Substitutions in a minibinder against a Bacteroidota HEAT repeat protein

The target was a HEAT repeat domain-containing protein from Bacteroidota.

Target sequence, possibly a single domain of the protein: MAQKEIKKDVSFERLNKFLRQNKKIDWQTINLVDKKVNDTLNWKGVEDSQEDVLKKVKGYQRMVRVLGEDNPKIIKALLKKNIHSAIQIAAMTQKHFINECSKIFKNDDEYIKEVHKKAVAIRSKLLVRYVEHTQNKEPHVQQVKTL

Starting minibinder sequence: MSEKELKQRLIFLQKIVDRLLLDIEDAVKNKNMKVIASIKEIGKVQLENAYFILNLAKNSPELYPEDFARKIYDEAKETIKDLKILKRKVKEGQ

Backbone model:
Amino acid sequence: MAQKEIKKDVSFERLNKFLRQNKKIDWQTINLVDKKVNDTLNWKGVEDSQEDVLKKVKGYQRMVRVLGEDNPKIIKALLKKNIHSAIQIAAMTQKHFINECSKIFKNDDEYIKEVHKKAVAIRSKLLVRYVEHTQNKEPHVQQVKTL
Amino acid sequence: MSEKELKQRLIFLQKIVDRLLLDIEDAVKNKNMKVIASIKEIGKVQLENAYFILNLAKNSPELYPEDFARKIYDEAKETIKDLKILKRKVKEGQ
Repeated sequence: MAQKEIKKDVSFERLNKFLRQNKKIDWQTINLVDKKVNDTLNWKGVEDSQEDVLKKVKGYQRMVRVLGEDNPKIIKALLKKNIHSAIQIAAMTQKHFINECSKIFKNDDEYIKEVHKKAVAIRSKLLVRYVEHTQNKEPHVQQVKTL
Repeated sequence: MSEKELKQRLIFLQKIVDRLLLDIEDAVKNKNMKVIASIKEIGKVQLENAYFILNLAKNSPELYPEDFARKIYDEAKETIKDLKILKRKVKEGQ
């Protein structure tokens, strides 16, 4: 019990170390799926935890995209609450998300609402069927795109 | 659909699936049933999208060079395999 909770704390300390060693990286845009790109990152001191740190960094990147900015304090606090994806945020009602996270966002309820709306929009894109998209786009939708 | 667009859609689909496989493991571990249900719904749509790409590569030999179509077909099959693993993990969590 105590050993496993100590390992969780060490895992976040290793994430913090990794992020400090890679401060110049634009986490919003980097392609973390590409192994060659990942190999260029500084992994010193976290080599034994590389898979776990990479998972957490991918969660960090997703939260940068949901927030629309790289805010380490907010993102790390969300990750510590095990909130690491738009899918998780969209599964909460807006009120539930505000209640869970208001202190993290310094009670900026309007920003929390915008983050929740963004998460819902991201999830909605994951529900688009290619067949419906292709058929609806070809004949009529070209005019809509020019707006 | 151009070769570039088809390839790009398959790449993005695989990125979505890779993320869902991580998210389902976490959701099952934490017994987050709302997230599991959400992943199930997304997984059904993405499986349909993967079959759409696979069938397009298989059934449109006049639109795509043989080597390109074979590569897309094989890659789509691997994506479908991952989505079936996702479906199984969703069922285990429910």

All structures and binding outcomes described here were computed predictions, not measurements.

Round 1 tried D23E in the binder's first helix, and it was predicted to be highly detrimental to binding. Asp23 had only grazed the target's His84, Ser85 and Ile87, yet with glutamate the binder could not be placed reliably on the target. The substitution kept the charge and added just one methylene group, and such light contacts did not explain so large a loss.

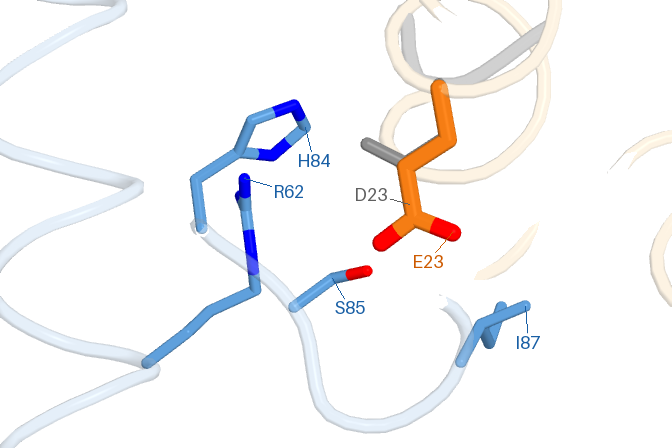
D23E overlaid on the earlier pose, with the old side chain in gray, the new one in orange and the target's Arg62, His84, Ser85 and Ile87 in blue. Each close-up shows one of several predicted models, with close polar atoms joined by dashes; the discussion ignores those that don't recur across predictions.

In round 2, the L13D variant was judged likely to bind far less avidly than the starting design. Leu13, in the first helix, had rested against the target's Tyr130, and the variant gave no dependable model of the complex. A short, charged side chain that prefers water was probably a poor neighbor for the aromatic ring.

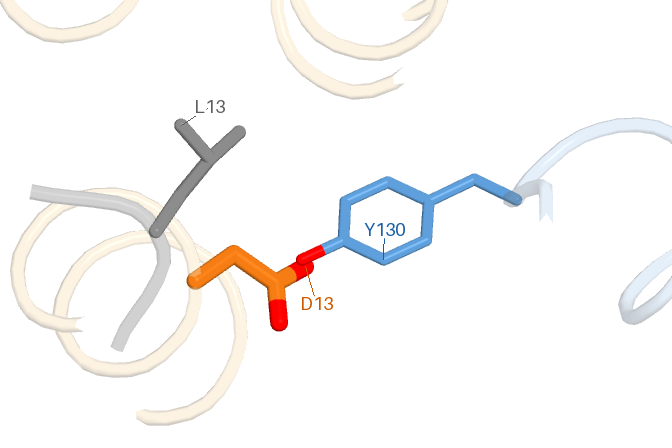
L13D overlaid on the earlier pose, beside the target's Tyr130.

Round 3's L20N variant showed sharply reduced binding in the prediction. Leu20, also in the first helix, had only brushed the target's Ile87, but with asparagine no convincing binding arrangement emerged. A polar amide may have disturbed a hydrophobic patch or the binder's own packing, though the contacts alone could not settle this.

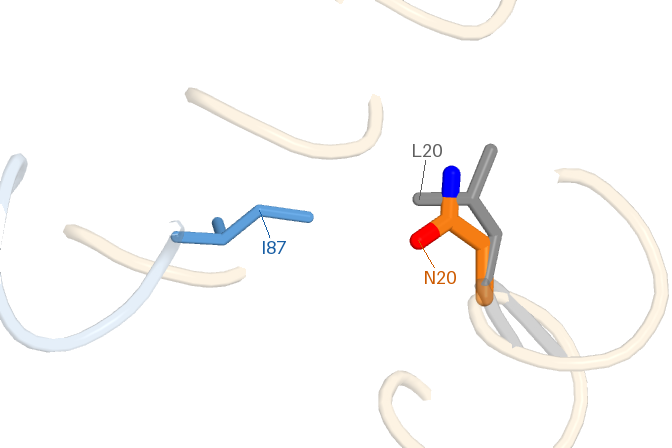
L20N superimposed on the earlier pose, with the target's Ile87.

Round 4 moved to the second helix with E41R, which seemed to diminish predicted affinity severely. Glu41 had formed a salt bridge with the target's Arg123 and leaned on its Leu127. With arginine there, the binder's placement became uncertain, plausibly because an attractive pair had turned into neighboring positive charges.

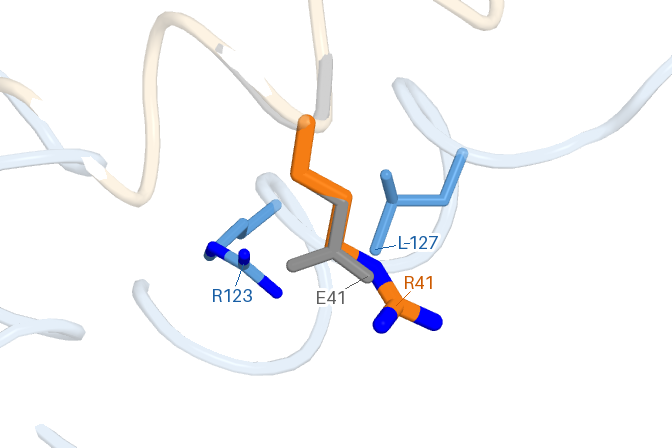
E41R overlaid on the earlier pose, with the target's Arg123 and Leu127.

In round 5, the modelled interaction of the N49Y variant lost much of its strength against the starting design. Asn49, in the second helix, had hydrogen-bonded to the target's backbone at Val128 and Tyr130 while nestling against Arg129 and Tyr130. The variant had no trustworthy bound position. A bulky tyrosine probably could not reproduce the bonds of a small amide so close to the target's main chain.

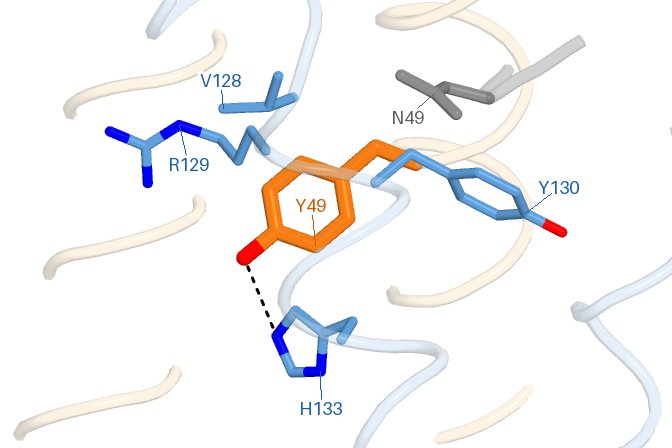
N49Y with the target's Val128, Arg129, Tyr130 and His133.

Round 6 tried N49D, which was predicted to be strongly detrimental to binding and again left the complex poorly defined. Aspartate is nearly the same shape as asparagine, so bulk could not be the whole story at this position. It lacks the amide's ability to donate hydrogen bonds and adds a negative charge, suggesting that the target's backbone called for a compact, neutral donor.

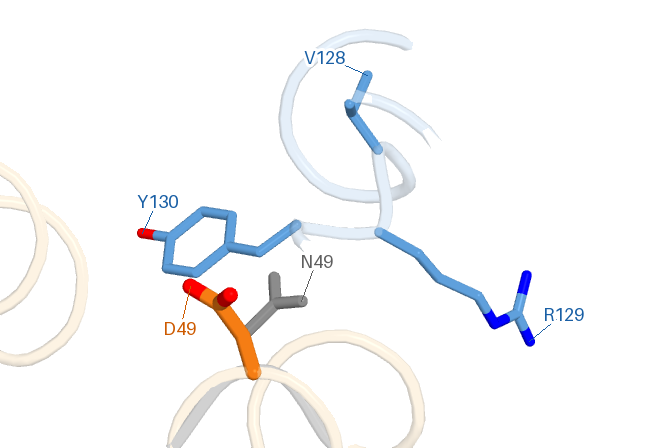
N49D superimposed on the earlier pose, with the target's Val128, Arg129 and Tyr130.

In round 7, the K15Q variant was predicted to bind far more avidly than the starting design. Lys15, in the first helix, had lain against the target's Val33. Gln15 kept that contact and also touched and hydrogen-bonded to the target's Asn31. Nearby, the binder's Asp18 settled against the target's Val33 and Lys58, forming a salt bridge with the lysine.

The gain may have come from the new contacts, from removing a positive charge near a basic part of the target, or both. The binder's Leu13 also lost its packing against the target's Tyr130, which suggested that L13D had suffered from more than the loss of that contact. K15Q was carried forward as the best design so far.

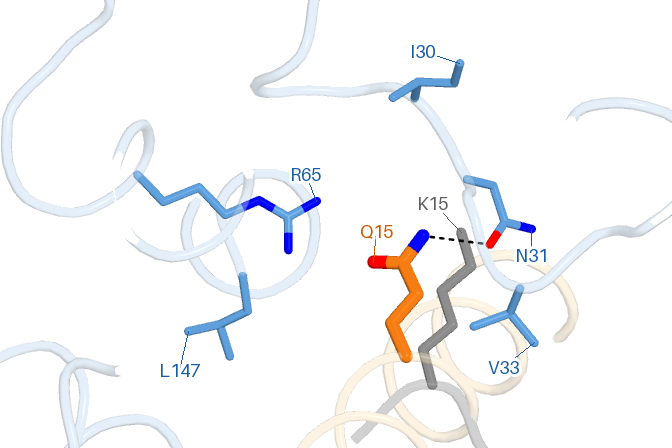
K15Q with the target's Ile30, Asn31, Val33 and Arg65.

Round 8 added R19D, and the variant showed improved binding in the prediction. Arg19, one helical turn from position 15, had pressed against the target's Arg62, putting like charges close together. Asp19 stayed in contact and formed salt bridges with the target's Arg62 and Arg65, while the binder's Asp18 lost its packing against the target's Lys58 but kept the salt bridge. Turning repulsion into attraction was the likely benefit. K15Q+R19D became the best design so far.

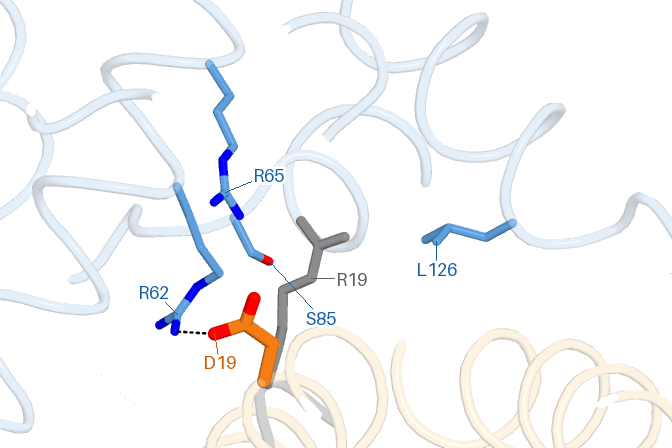
R19D with the target's Arg62, Arg65, Ser85 and Leu126.

In round 9, Q15G seemed to leave predicted affinity intact. In the best design so far, Gln15 sat against the target's Asn31 and Val33 and now hydrogen-bonded to its Arg65, whereas glycine hardly reached Val33. The glutamine's contacts thus looked dispensable, at least with Asp19 present, and K15Q may have helped mainly by removing the lysine. With no clear gain from glycine, Gln15 stayed.

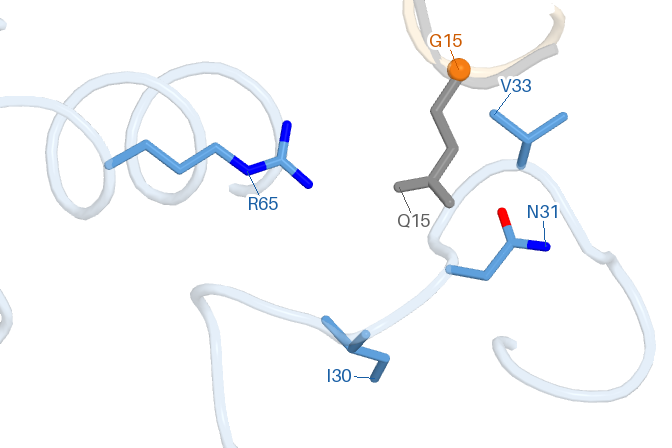
Q15G with the target's Ile30, Asn31, Val33 and Arg65.

In round 10, the computed interaction of the F12L variant kept the strength of the best design so far. Neither phenylalanine nor leucine made lasting contact with the target from this first-helix position. A hydrogen bond from the binder's Asp23 to the target's His84 disappeared at no evident cost, and the substitution was not kept.

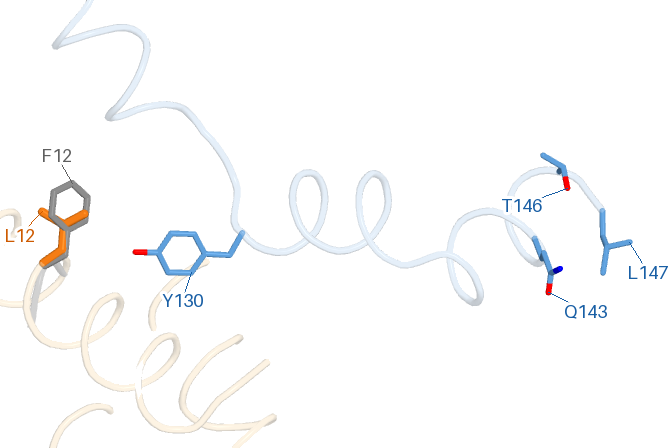
F12L with the target's Tyr130, Gln143, Thr146 and Leu147.

Round 11 applied D23E to the K15Q+R19D design, where it was predicted to be neutral for binding. Asp23 had been hydrogen-bonding to the target's His84 and Ser85. Glu23 kept the Ser85 bond and lay against that serine and the target's Arg62. Elsewhere, the binder's Asp19 lost its salt bridge to the target's Arg65, and the binder's Asp26 its hydrogen bond to the target's Gln88.

Asp23 was retained, but the contrast with round 1 showed how much a substitution can depend on the surrounding sequence. Better charge matching along the first helix may have let the interface absorb a change that the starting design could not.

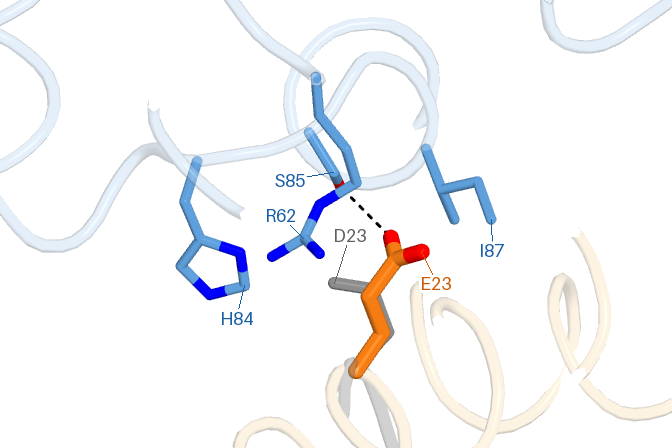
D23E with the target's Arg62, His84, Ser85 and Ile87.

In round 12, the D18S variant was expected to bind about as well as the best design so far. Asp18's salt bridge to the target's Lys58 and contact with its Val33 gave way to a serine hydrogen bond with Lys58, and the binder's Asp19 lost its bridge to the target's Arg65. A small polar partner apparently served the lysine adequately without a charge. Asp18 stayed.

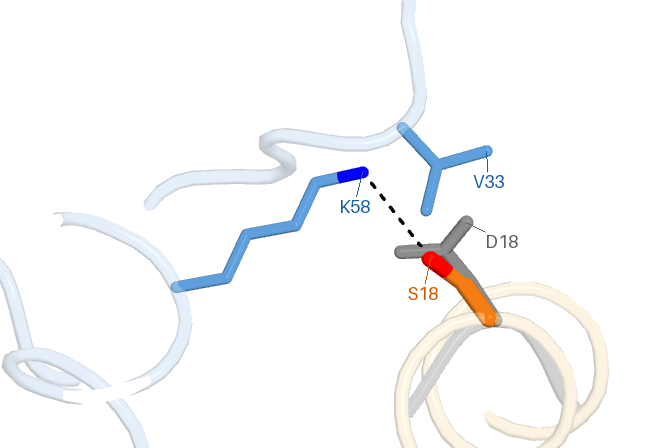
D18S with the target's Val33 and Lys58.

Round 13's I11S variant showed essentially unchanged predicted binding. Ile11, in the first helix, had only skimmed the target's Asn31, and serine formed a hydrogen bond with it. Meanwhile, the binder's Asp23 lost its bond to the target's Ser85. The changes may have offset each other, or both may have mattered little, and the substitution was set aside.

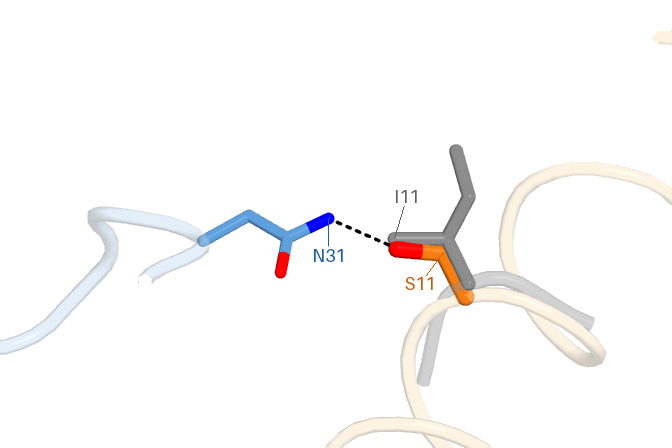
I11S beside the target's Asn31.

In round 14, F12T appeared to leave modelled affinity where it was. Threonine, like the phenylalanine it replaced, had no persistent contact with the target. Aromatic, aliphatic and small polar side chains had now fared alike here, as expected of a position that contributed little to the interface. Phe12 remained.

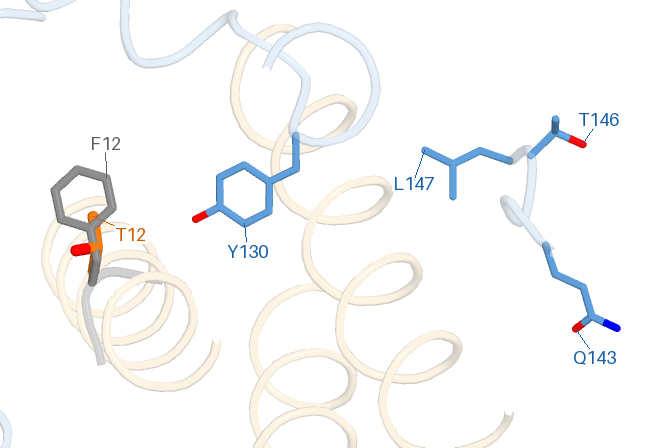
F12T with the target's Tyr130, Gln143, Thr146 and Leu147.

In round 15, the predicted interaction of the E5W variant roughly matched the strength of the best design so far. Glu5, near the start of the first helix, had no consistent partner on the target. Trp5 reached the target's Thr134, as did the binder's Met1, but this extra contact at the rim apparently added little and the substitution was not carried forward.

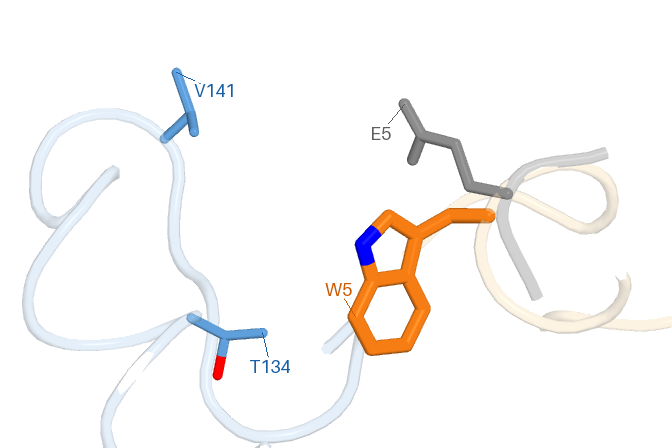
E5W with the target's Thr134 and Val141.

Round 16 tried D18P, which was predicted to be detrimental to binding. Proline still touched the target's Val33 but gave up the salt bridge to its Lys58. The binder's Gln15 also lost its contacts with the target's Asn31, Val33 and Arg65, although the binder's Phe12 gained one with the target's Leu126. Since serine had been tolerated, the lost charge alone was an unlikely cause. Proline offers the lysine no polar side chain and lacks the backbone hydrogen that a helix needs, so it may also have distorted this stretch. It was not kept.

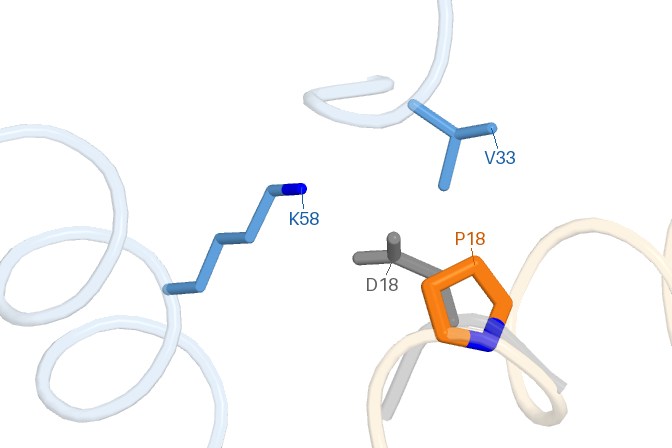
D18P with the target's Val33 and Lys58.

In round 17, the I39L variant was predicted to bind about as avidly as the best design so far. Leucine met the target's Ile87 from the second helix just as isoleucine had, suggesting that either hydrophobic shape suited the spot. The binder's Asp23 lost its hydrogen bond to the target's His84, and Ile39 was retained.

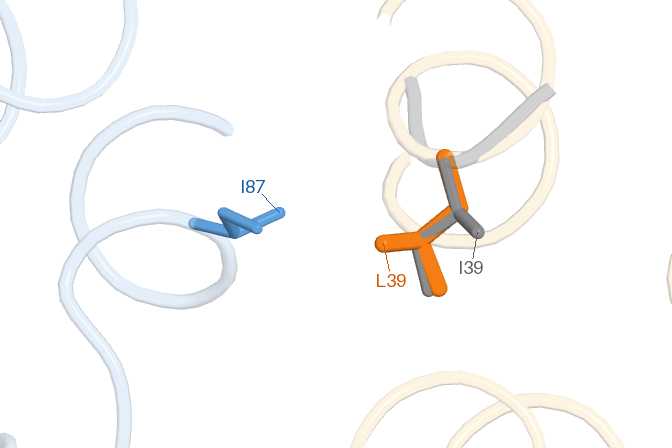
I39L beside the target's Ile87.

Round 18's E5A variant showed no clear change in computed binding. Neither glutamate nor alanine engaged the target steadily, and a new contact between the binder's Phe52 and the target's Thr134 brought no evident benefit. Together with E5W, this suggested that position 5 was tolerant of very different side chains. Glu5 stayed.

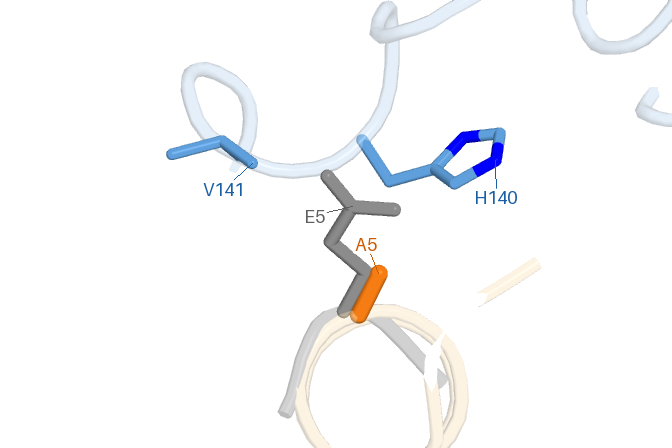
E5A with the target's His140 and Val141.

The best design overall was K15Q+R19D, which had a confidently modelled interface and was predicted to bind far better than the starting design.

Final sequence: MSEKELKQRLIFLQQIVDDLLLDIEDAVKNKNMKVIASIKEIGKVQLENAYFILNLAKNSPELYPEDFARKIYDEAKETIKDLKILKRKVKEGQ

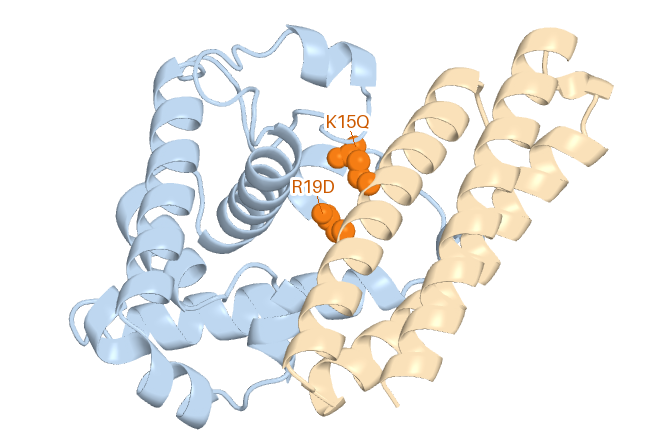
The whole final complex, with the target in pale blue, the binder in pale orange and the K15Q+R19D side chains as orange spheres.

Against this target, the predictions favored a first helix that presented neutral or acidic side chains to the basic patch formed by the target's Lys58, Arg62 and Arg65. On the binder, that meant aspartate at position 19, an uncharged residue such as glutamine or glycine at 15, and a small polar residue such as aspartate or serine at 18. Further along, the binder's Asp23 and Asp26 supplied hydrogen bonds to the region around the target's His84, with aspartate the safer choice at 23.

On the second helix, the predictions favored Glu41 opposite the target's Arg123 and Asn49 against the target's backbone at Val128 and Tyr130. Hydrophobic contact came from the binder's Ile16, Ile39, Ile42 and Val45 over the target's Ile87, Leu126 and Leu127, and from the binder's Phe52 and Ile53 around the target's Tyr130, although of these only position 39 was varied. Binder positions 5, 11 and 12 accepted the substitutions tried without a clear gain. The changes to avoid, by these predictions, were positive charge at binder positions 15, 19 and 41, polar replacements for Leu13 and Leu20, a bulky or acidic residue at 49, and proline within the helix at 18.